Interviewer: The starting design is a 63-residue minibinder, and its target is a predicted SnoaL-like aldol condensation-catalyzing enzyme from Actinomadura madurae.

Target sequence: MSAEIKNFVQRALAELIQTGDVDAFGKYLSDDFVHRRPDSTRNRVEWLAALRYALGPLAGMRVEILHVLADGDRVVMHSRRGLPGGPEIVVVDVLRVQDGLVAEVWEIIEPVAQAAAHLEWWETAGR

Starting binder sequence: MTLAEKYQKEISEAYQKLPGDPEASDIFVDFFKGLMDAIDEKELKKANKKAKKALKELAKRLQ

Backbone model:
Amino acid sequence: MSAEIKNFVQRALAELIQTGDVDAFGKYLSDDFVHRRPDSTRNRVEWLAALRYALGPLAGMRVEILHVLADGDRVVMHSRRGLPGGPEIVVVDVLRVQDGLVAEVWEIIEPVAQAAAHLEWWETAGR
Amino acid sequence: MTLAEKYQKEISEAYQKLPGDPEASDIFVDFFKGLMDAIDEKELKKANKKAKKALKELAKRLQ
């Protein structure tokens, strides 16, 4: 386990948020980079293109890092974020670092406020 | 103002009529995911339309 890999991931994110420089951020990503959520997958070109659209709307997003954990080539970043003009969310990012570059990110995004449908399977009323 | 900023402002205004509502928060997060996945204006417009419709329907249901 290395503090270096954890610091690298945090530095890359902070630099993107602070500068808004998508091209500079792209230098942290491997050529075969992929970004994944449960319902989507984007390659490097697609993800950077989408990021260019998103940076304006994300300006001023508050980010609070709750945990950063590493095991081998994987980093887990657990954060709470305030979406500008929107709700608070919890984000979990699982990053794979290879040859000093981010090769893969798995991302889970969950609102802090929970709709009843999120919890329905835990409820036992009338069952 | 970019198209993405315009649409995010529109969705935020609709969300703020229902602040803290858990279903509205889910709709906003779905819009945010769509924003983070959009690679062209067509995809961005689709995400905006979906979120606006959902928030309007929710607001009507909660009257």

How does it sit?

Designer: The binder's first helix lies along the target's Pro57 and Gly85. Its second sets Phe28 and Phe32 against a nonpolar patch around the target's Leu83, then reaches the target's Arg37 and Arg42. All structures and binding effects here are computed, not measured. Changed residues are always the binder's, and the partners they touch are the target's.

Interviewer: Round one puts methionine in place of Glu5, which touches Gly56 and Pro57, and glutamate in place of Asp37, which bonds to the target's Arg37, Ser40 and Arg42. Does this reduce affinity?

Designer: Yes, predicted affinity decreases. Both keep their partners, but Glu37 packs less against Arg42, and the binder's Phe32 loses Ile109. The longer acid may shift the helix.

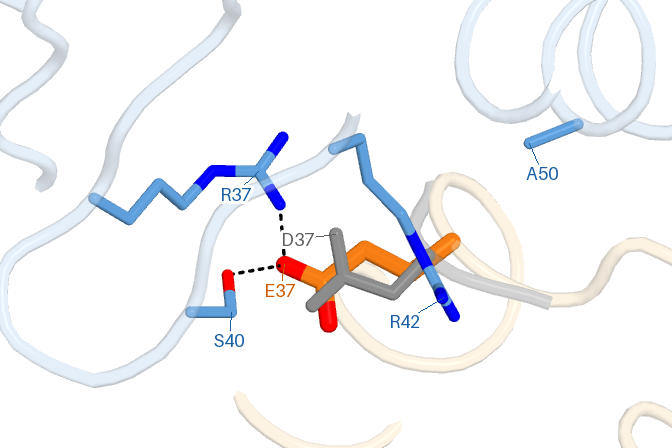
Glutamate in place of Asp37 near the target's Arg37, Ser40 and Arg42, with the old side chain gray, the new orange and target residues blue. Dashes in these pictures mark polar contacts in a single prediction; the text counts only contacts that most of the models share.

Interviewer: Next come leucine in place of Phe28, which rests on Leu83 and Gly85 through Pro87, and methionine in place of Phe32, which touches Leu58, Leu83 and Ile109. The consequence?

Designer: Decline, predicted to be steep. No reliable binding position emerges. The patch may need broad aromatic rings.

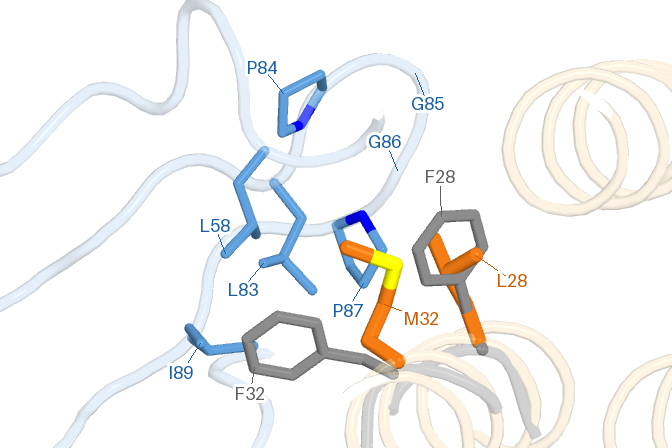
Leucine in place of Phe28 and methionine in place of Phe32, overlaid on the earlier pose near Leu58, Leu83 and Pro87.

Interviewer: Assess whether binding is damaged by phenylalanine in place of both Ala4, against Tyr53 and Pro57, and Met36, against Ala54.

Designer: It is; predicted binding suffers badly, and the placement becomes uncertain. Either ring could be too bulky.

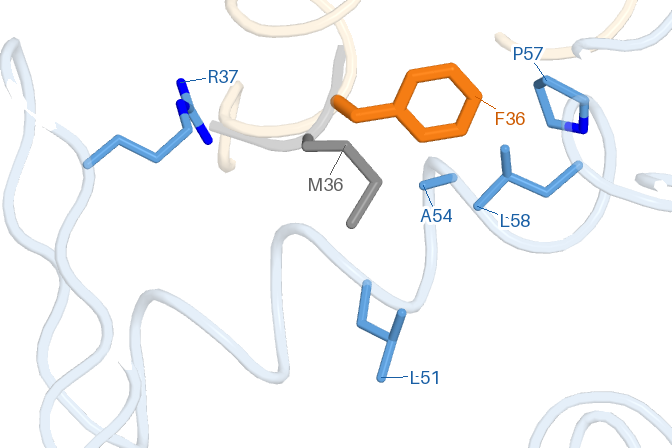
Phenylalanine in place of Met36, overlaid on the earlier pose near Leu51, Ala54 and Leu58.

Interviewer: Take tyrosine in place of that Ala4, and arginine in place of Asp37, the salt-bridge partner of the target's Arg37. Is the effect positive, negative or null?

Designer: Strongly negative in the prediction, with no dependable arrangement. Tyrosine may crowd Tyr53 and Pro57, while arginine would face like charges.

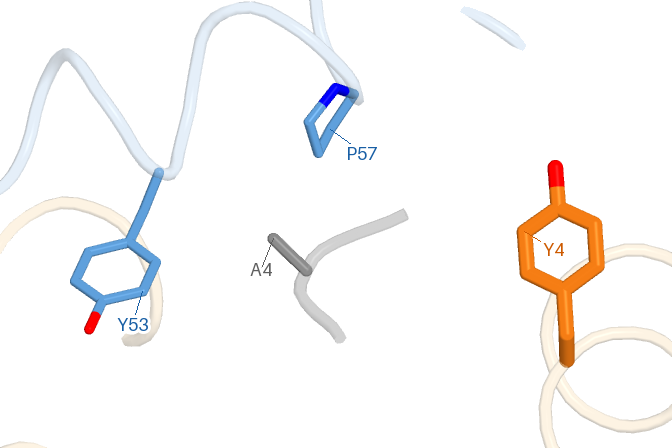
Tyrosine in place of Ala4, overlaid on the earlier pose beside Tyr53 and Pro57.

Interviewer: With glutamate in place of Val29, which touches Pro111, and methionine in place of Phe32, on the nonpolar patch, where does the variant stand against the running best?

Designer: Far behind, by prediction, and without a settled position. Both variants with Met32 fare this way, though burying glutamate's charge could also be costly.

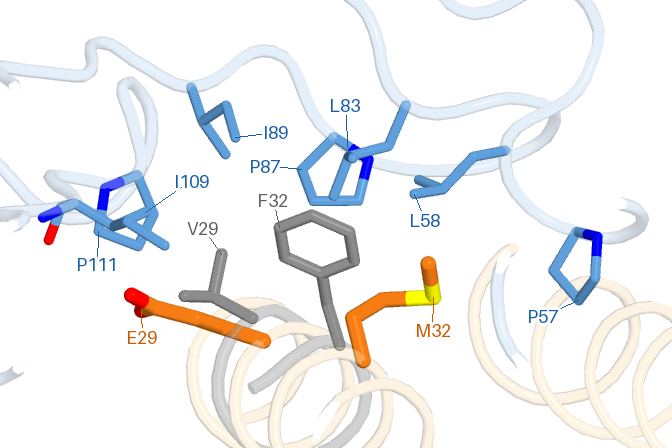
Glutamate in place of Val29 and methionine in place of Phe32, near Leu83, Ile109 and Pro111.

Interviewer: What happens with phenylalanine in place of Leu35, which touches Ala54 and Pro57, and asparagine in place of Asp37, beside the arginines?

Designer: Predicted binding stays about level, so the starting design remains the running best. Phe35 keeps Pro57, and Asn37 hydrogen-bonds to all of aspartate's partners. The negative charge looks dispensable.

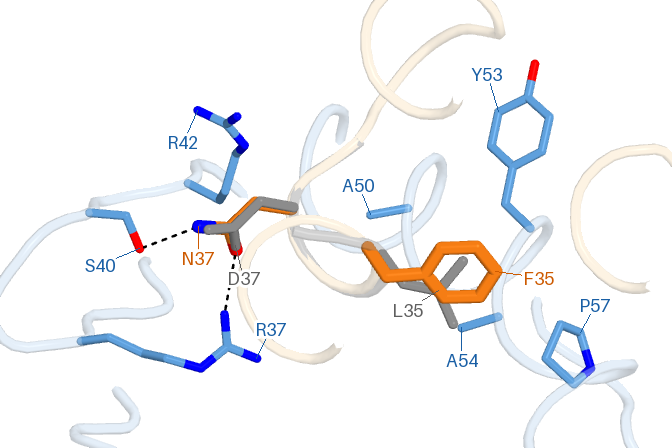
Phenylalanine in place of Leu35 and asparagine in place of Asp37, near the target's Arg37, Arg42 and Pro57.

Interviewer: Now isoleucine in place of Asp26, which hydrogen-bonds to His118, and serine in place of the salt-bridging Asp37. Does affinity fall?

Designer: No, predicted affinity increases, and both changes carry forward. Ile26 meets Ala115, Ser37 hydrogen-bonds to the target's Arg37 and Arg42, and the binder's Phe32 gains Ile89. Better nonpolar packing may be responsible, but neither change can be credited alone.

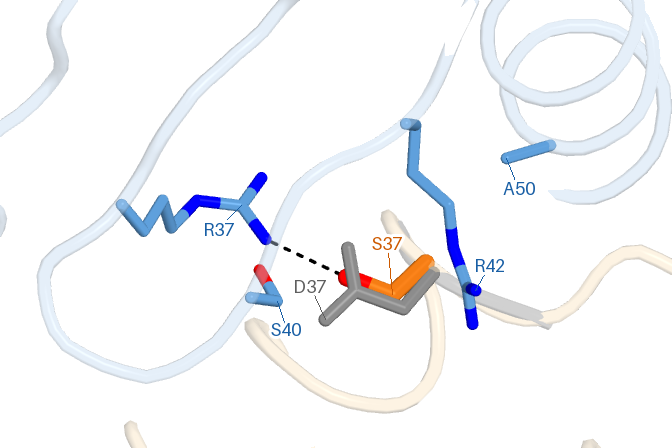
Serine in place of Asp37, near the target's Arg37, Ser40 and Arg42.

Interviewer: Then aspartate in place of both Ser37, bonded to those arginines, and Glu43, which salt-bridges to Arg42. One word?

Designer: Decline, as modelled. Asp37 forms salt bridges with both arginines, but Asp43 loses its hold, perhaps being too short. Additional charge pairs need not make a better interface.

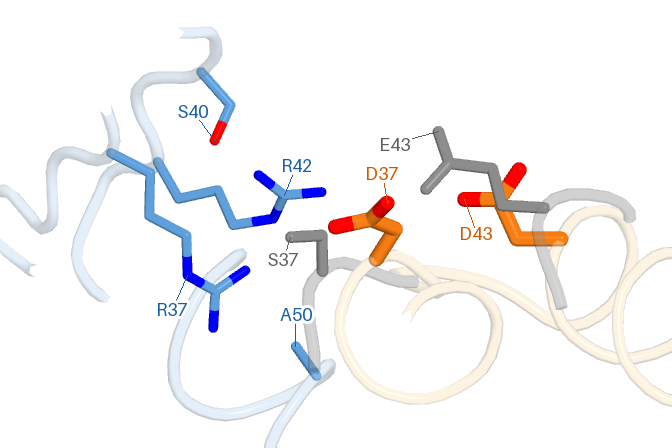
Aspartate in place of Ser37 and Glu43, near the target's Arg37 and Arg42.

Interviewer: Is binding damaged by glutamate in place of both Ile26, on Ala115, and Met36, which now touches Trp47 and Leu58?

Designer: It is; predicted binding suffers greatly, with no trustworthy placement. Position 26 has held an acid before, so I suspect the charge at 36, among nonpolar neighbours.

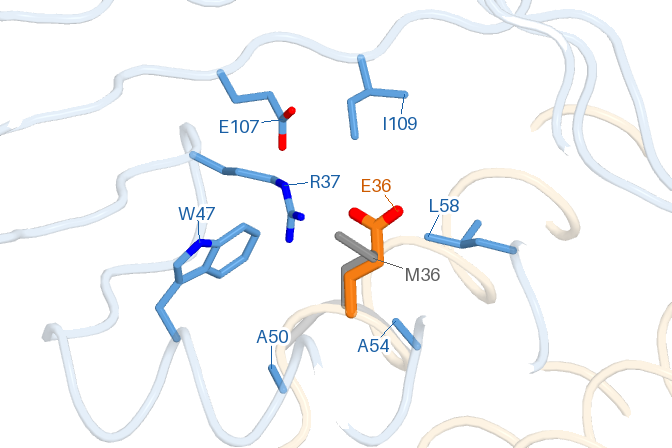
Glutamate in place of Met36, overlaid on the earlier pose near Trp47, Leu58 and Glu107.

Interviewer: Consider glycine in place of Ala38, which grazes Ala49, Ala50 and Tyr53, and alanine in place of Glu43, paired with Arg42. Positive, negative or null?

Designer: Negative, the prediction says. Gly38 only brushes Ala50, the salt bridge goes, and the binder's Phe32 loses Ile89 and Ile109. Glycine may loosen the loop, and Glu43 may be a useful anchor.

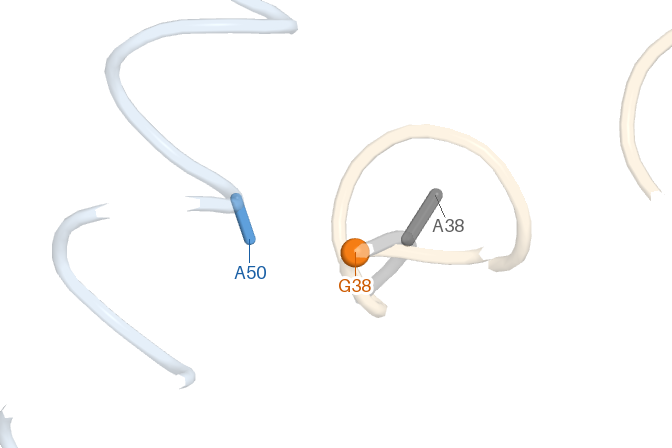
Glycine in place of Ala38, beside Ala50.

Interviewer: Where do we stand with serine in place of Pro22, which touches Ala113 and Gln114, and leucine in place of Lys33, which contacts Ile109 and the target's Arg37?

Designer: Behind the running best, as computed. Ser22 hardly reaches Ala113, Leu33 keeps only Ile109, and the binder's Phe32 again loses both isoleucines. The second helix probably sits less snugly.

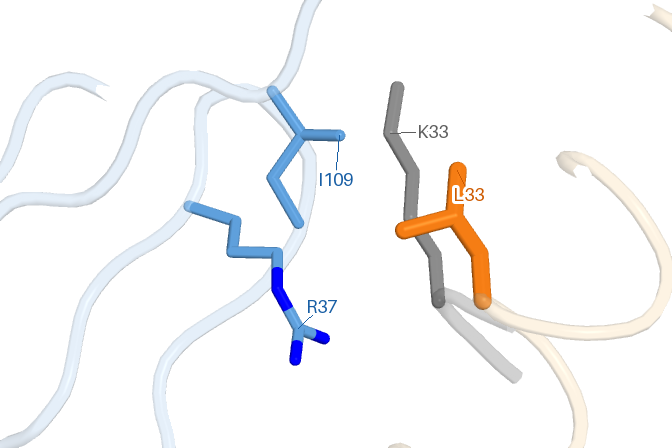
Leucine in place of Lys33, near the target's Arg37 and Ile109.

Interviewer: What happens with phenylalanine in place of Leu35, on Ala54 and Pro57, and glutamine in place of the lightly touching Ala38?

Designer: Predicted binding deteriorates sharply. Phe35 adds Tyr53, but Gln38 finds no lasting partner. Since Phe35 seems tolerated in round six, glutamine is the likelier cause.

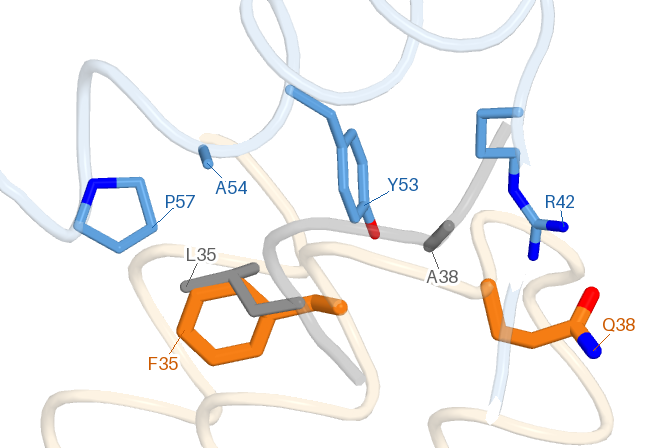
Phenylalanine in place of Leu35 and glutamine in place of Ala38, near Tyr53, Ala54 and Pro57.

Interviewer: Does affinity drop with asparagine in place of Ser37, bonded to the arginines, and phenylalanine in place of Ala38, near Ala50?

Designer: Yes, predicted affinity drops a long way. Asn37 bonds only to Arg42, and Phe38 merely skims Tyr53. Asparagine also seems tolerated in round six, so the loop may not accommodate bulk at 38.

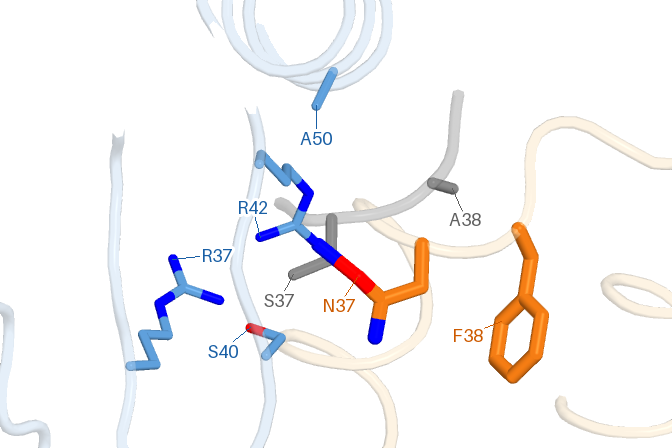
Asparagine in place of Ser37 and phenylalanine in place of Ala38, near the target's Arg37, Arg42 and Ala50.

Interviewer: Now glutamate in place of Ala4, on Tyr53 and Pro57, and asparagine in place of Glu5, on Gly56 and Pro57. In a word?

Designer: Decline, and a large one in the prediction. Neither holds the target, and the binder's Gln8 loses its bond to Pro84. Every larger residue tried at 4 accompanies a big loss, suggesting little room there.

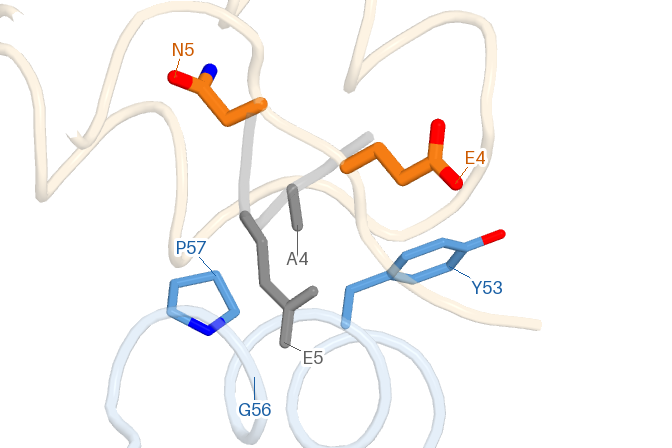
Glutamate in place of Ala4 and asparagine in place of Glu5, near Tyr53, Gly56 and Pro57.

Interviewer: Assess any damage from tyrosine in place of both Phe32, which touches Leu58, Leu83, Ile89 and Ile109, and Asn48, which has no stable partner.

Designer: There is none; predicted binding improves, and both changes join the running best. Tyr32 keeps the same partners, while Tyr48 stays off the target. The binder's Glu41 gains a backbone hydrogen bond with Tyr53, and its Ser37 loses the bond to the target's Arg37. These contacts don't clearly explain the gain.

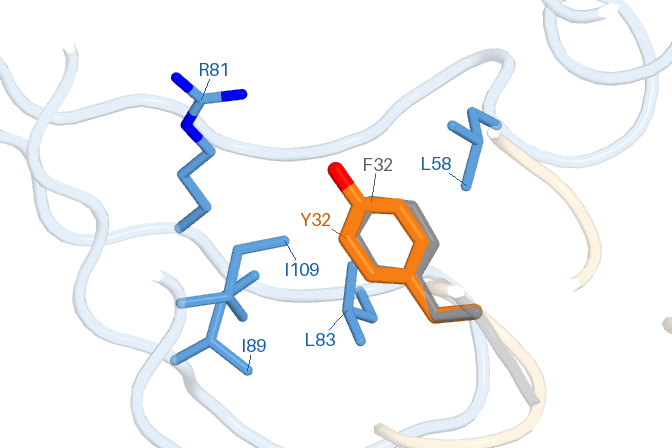
Tyrosine in place of Phe32, among Leu58, Arg81, Leu83, Ile89 and Ile109.

Interviewer: What about tyrosine in place of Ser25, which touches Pro87, and lysine in place of Glu41, bonded to Tyr53? Positive, negative or null?

Designer: Strongly negative, as modelled. Tyr25 keeps Pro87 and adds a hydrogen bond to Glu110, but Lys41 nearly lets go of Tyr53. That loss, or crowding at 25, may outweigh the new bond.

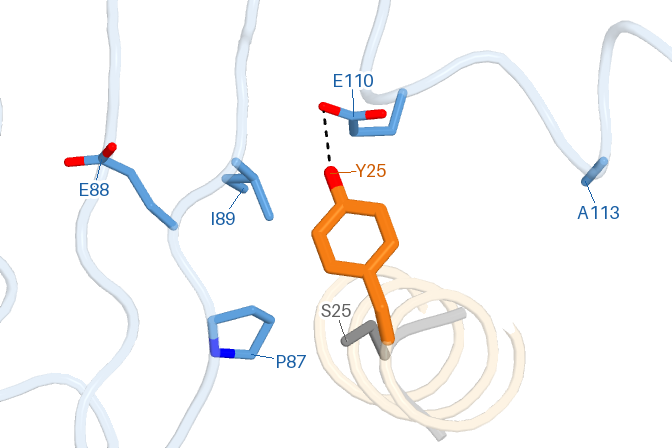
Tyrosine in place of Ser25, near Pro87 and Glu110.

Interviewer: Take tryptophan in place of Gln8, which touches Pro57 and bonds to Pro84's backbone, and arginine in place of Lys33, which contacts Ile109 and the target's Arg37. Where does this stand?

Designer: Ahead in the prediction, so it becomes the running best. Trp8 keeps glutamine's contacts and spreads onto Leu58 and Leu83, while Arg33 adds a hydrogen bond to Ile109's backbone. Either the wider nonpolar coverage or that bond could help.

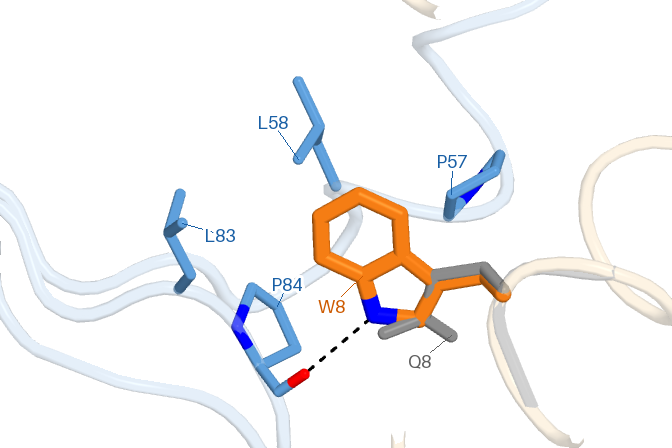
Tryptophan in place of Gln8, near Pro57, Leu58, Leu83 and Pro84.

Interviewer: What happens with leucine in place of Ser25, on Pro87, and tyrosine in place of Glu41, which bonds to and leans on Tyr53?

Designer: Predicted binding deteriorates. Leu25 adds Pro111 and Ala113, but Tyr41 keeps only the backbone bond, and the binder's Val29 loses Ile89. Bulk at 25 may again disturb the fit, though 41 changes both times too.

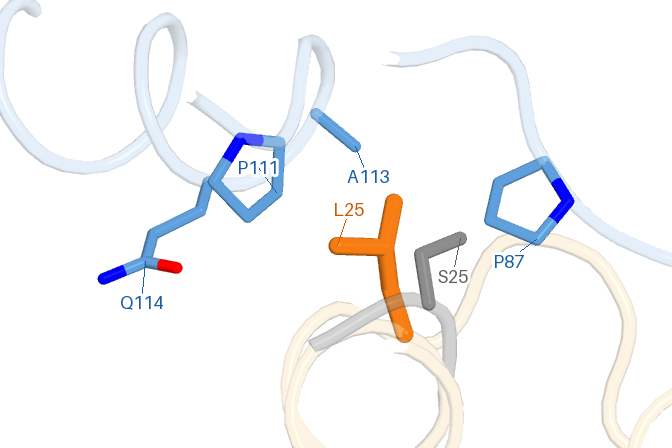
Leucine in place of Ser25, near Pro87, Pro111 and Ala113.

Interviewer: Which design is best overall?

Designer: The one from round seventeen, carrying Trp8, Ile26, Tyr32, Arg33, Ser37 and Tyr48. Its modelled interface is confident, and it is predicted to bind far better than the start.

Final binder sequence: MTLAEKYWKEISEAYQKLPGDPEASIIFVDFYRGLMSAIDEKELKKAYKKAKKALKELAKRLQ

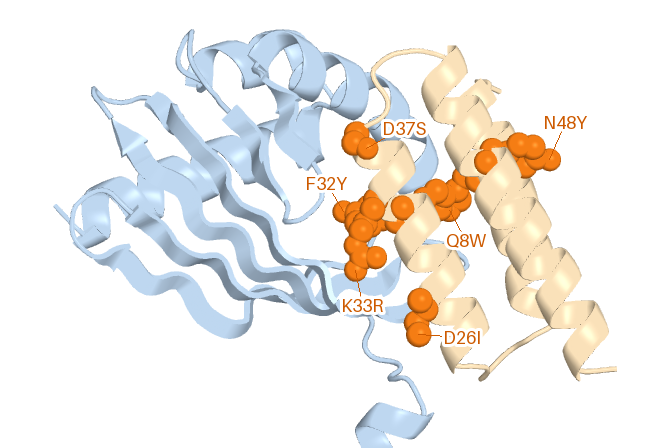
The final complex, with the target pale blue, the binder pale orange and side chains that differ from the start as orange spheres.

Interviewer: What does this target want from a binder?

Designer: The predictions favor aromatic rings at binder positions 8, 28 and 32, covering the target's Leu58, Leu83 and their neighbours, supported by nonpolar Val29, Leu35 and Met36. Around that core they favor binder Arg33 reaching the target's Ile109 backbone, a small neutral serine at 37, Glu41 against the target's Tyr53, and Glu43 paired with its Arg42.

They disfavor bulk at binder positions 4, 25 and 38, acids at 29 and 36, arginine at 37, methionine at 32 and a shorter side chain at 43. Every change comes paired with another, so each single-position preference remains an inference.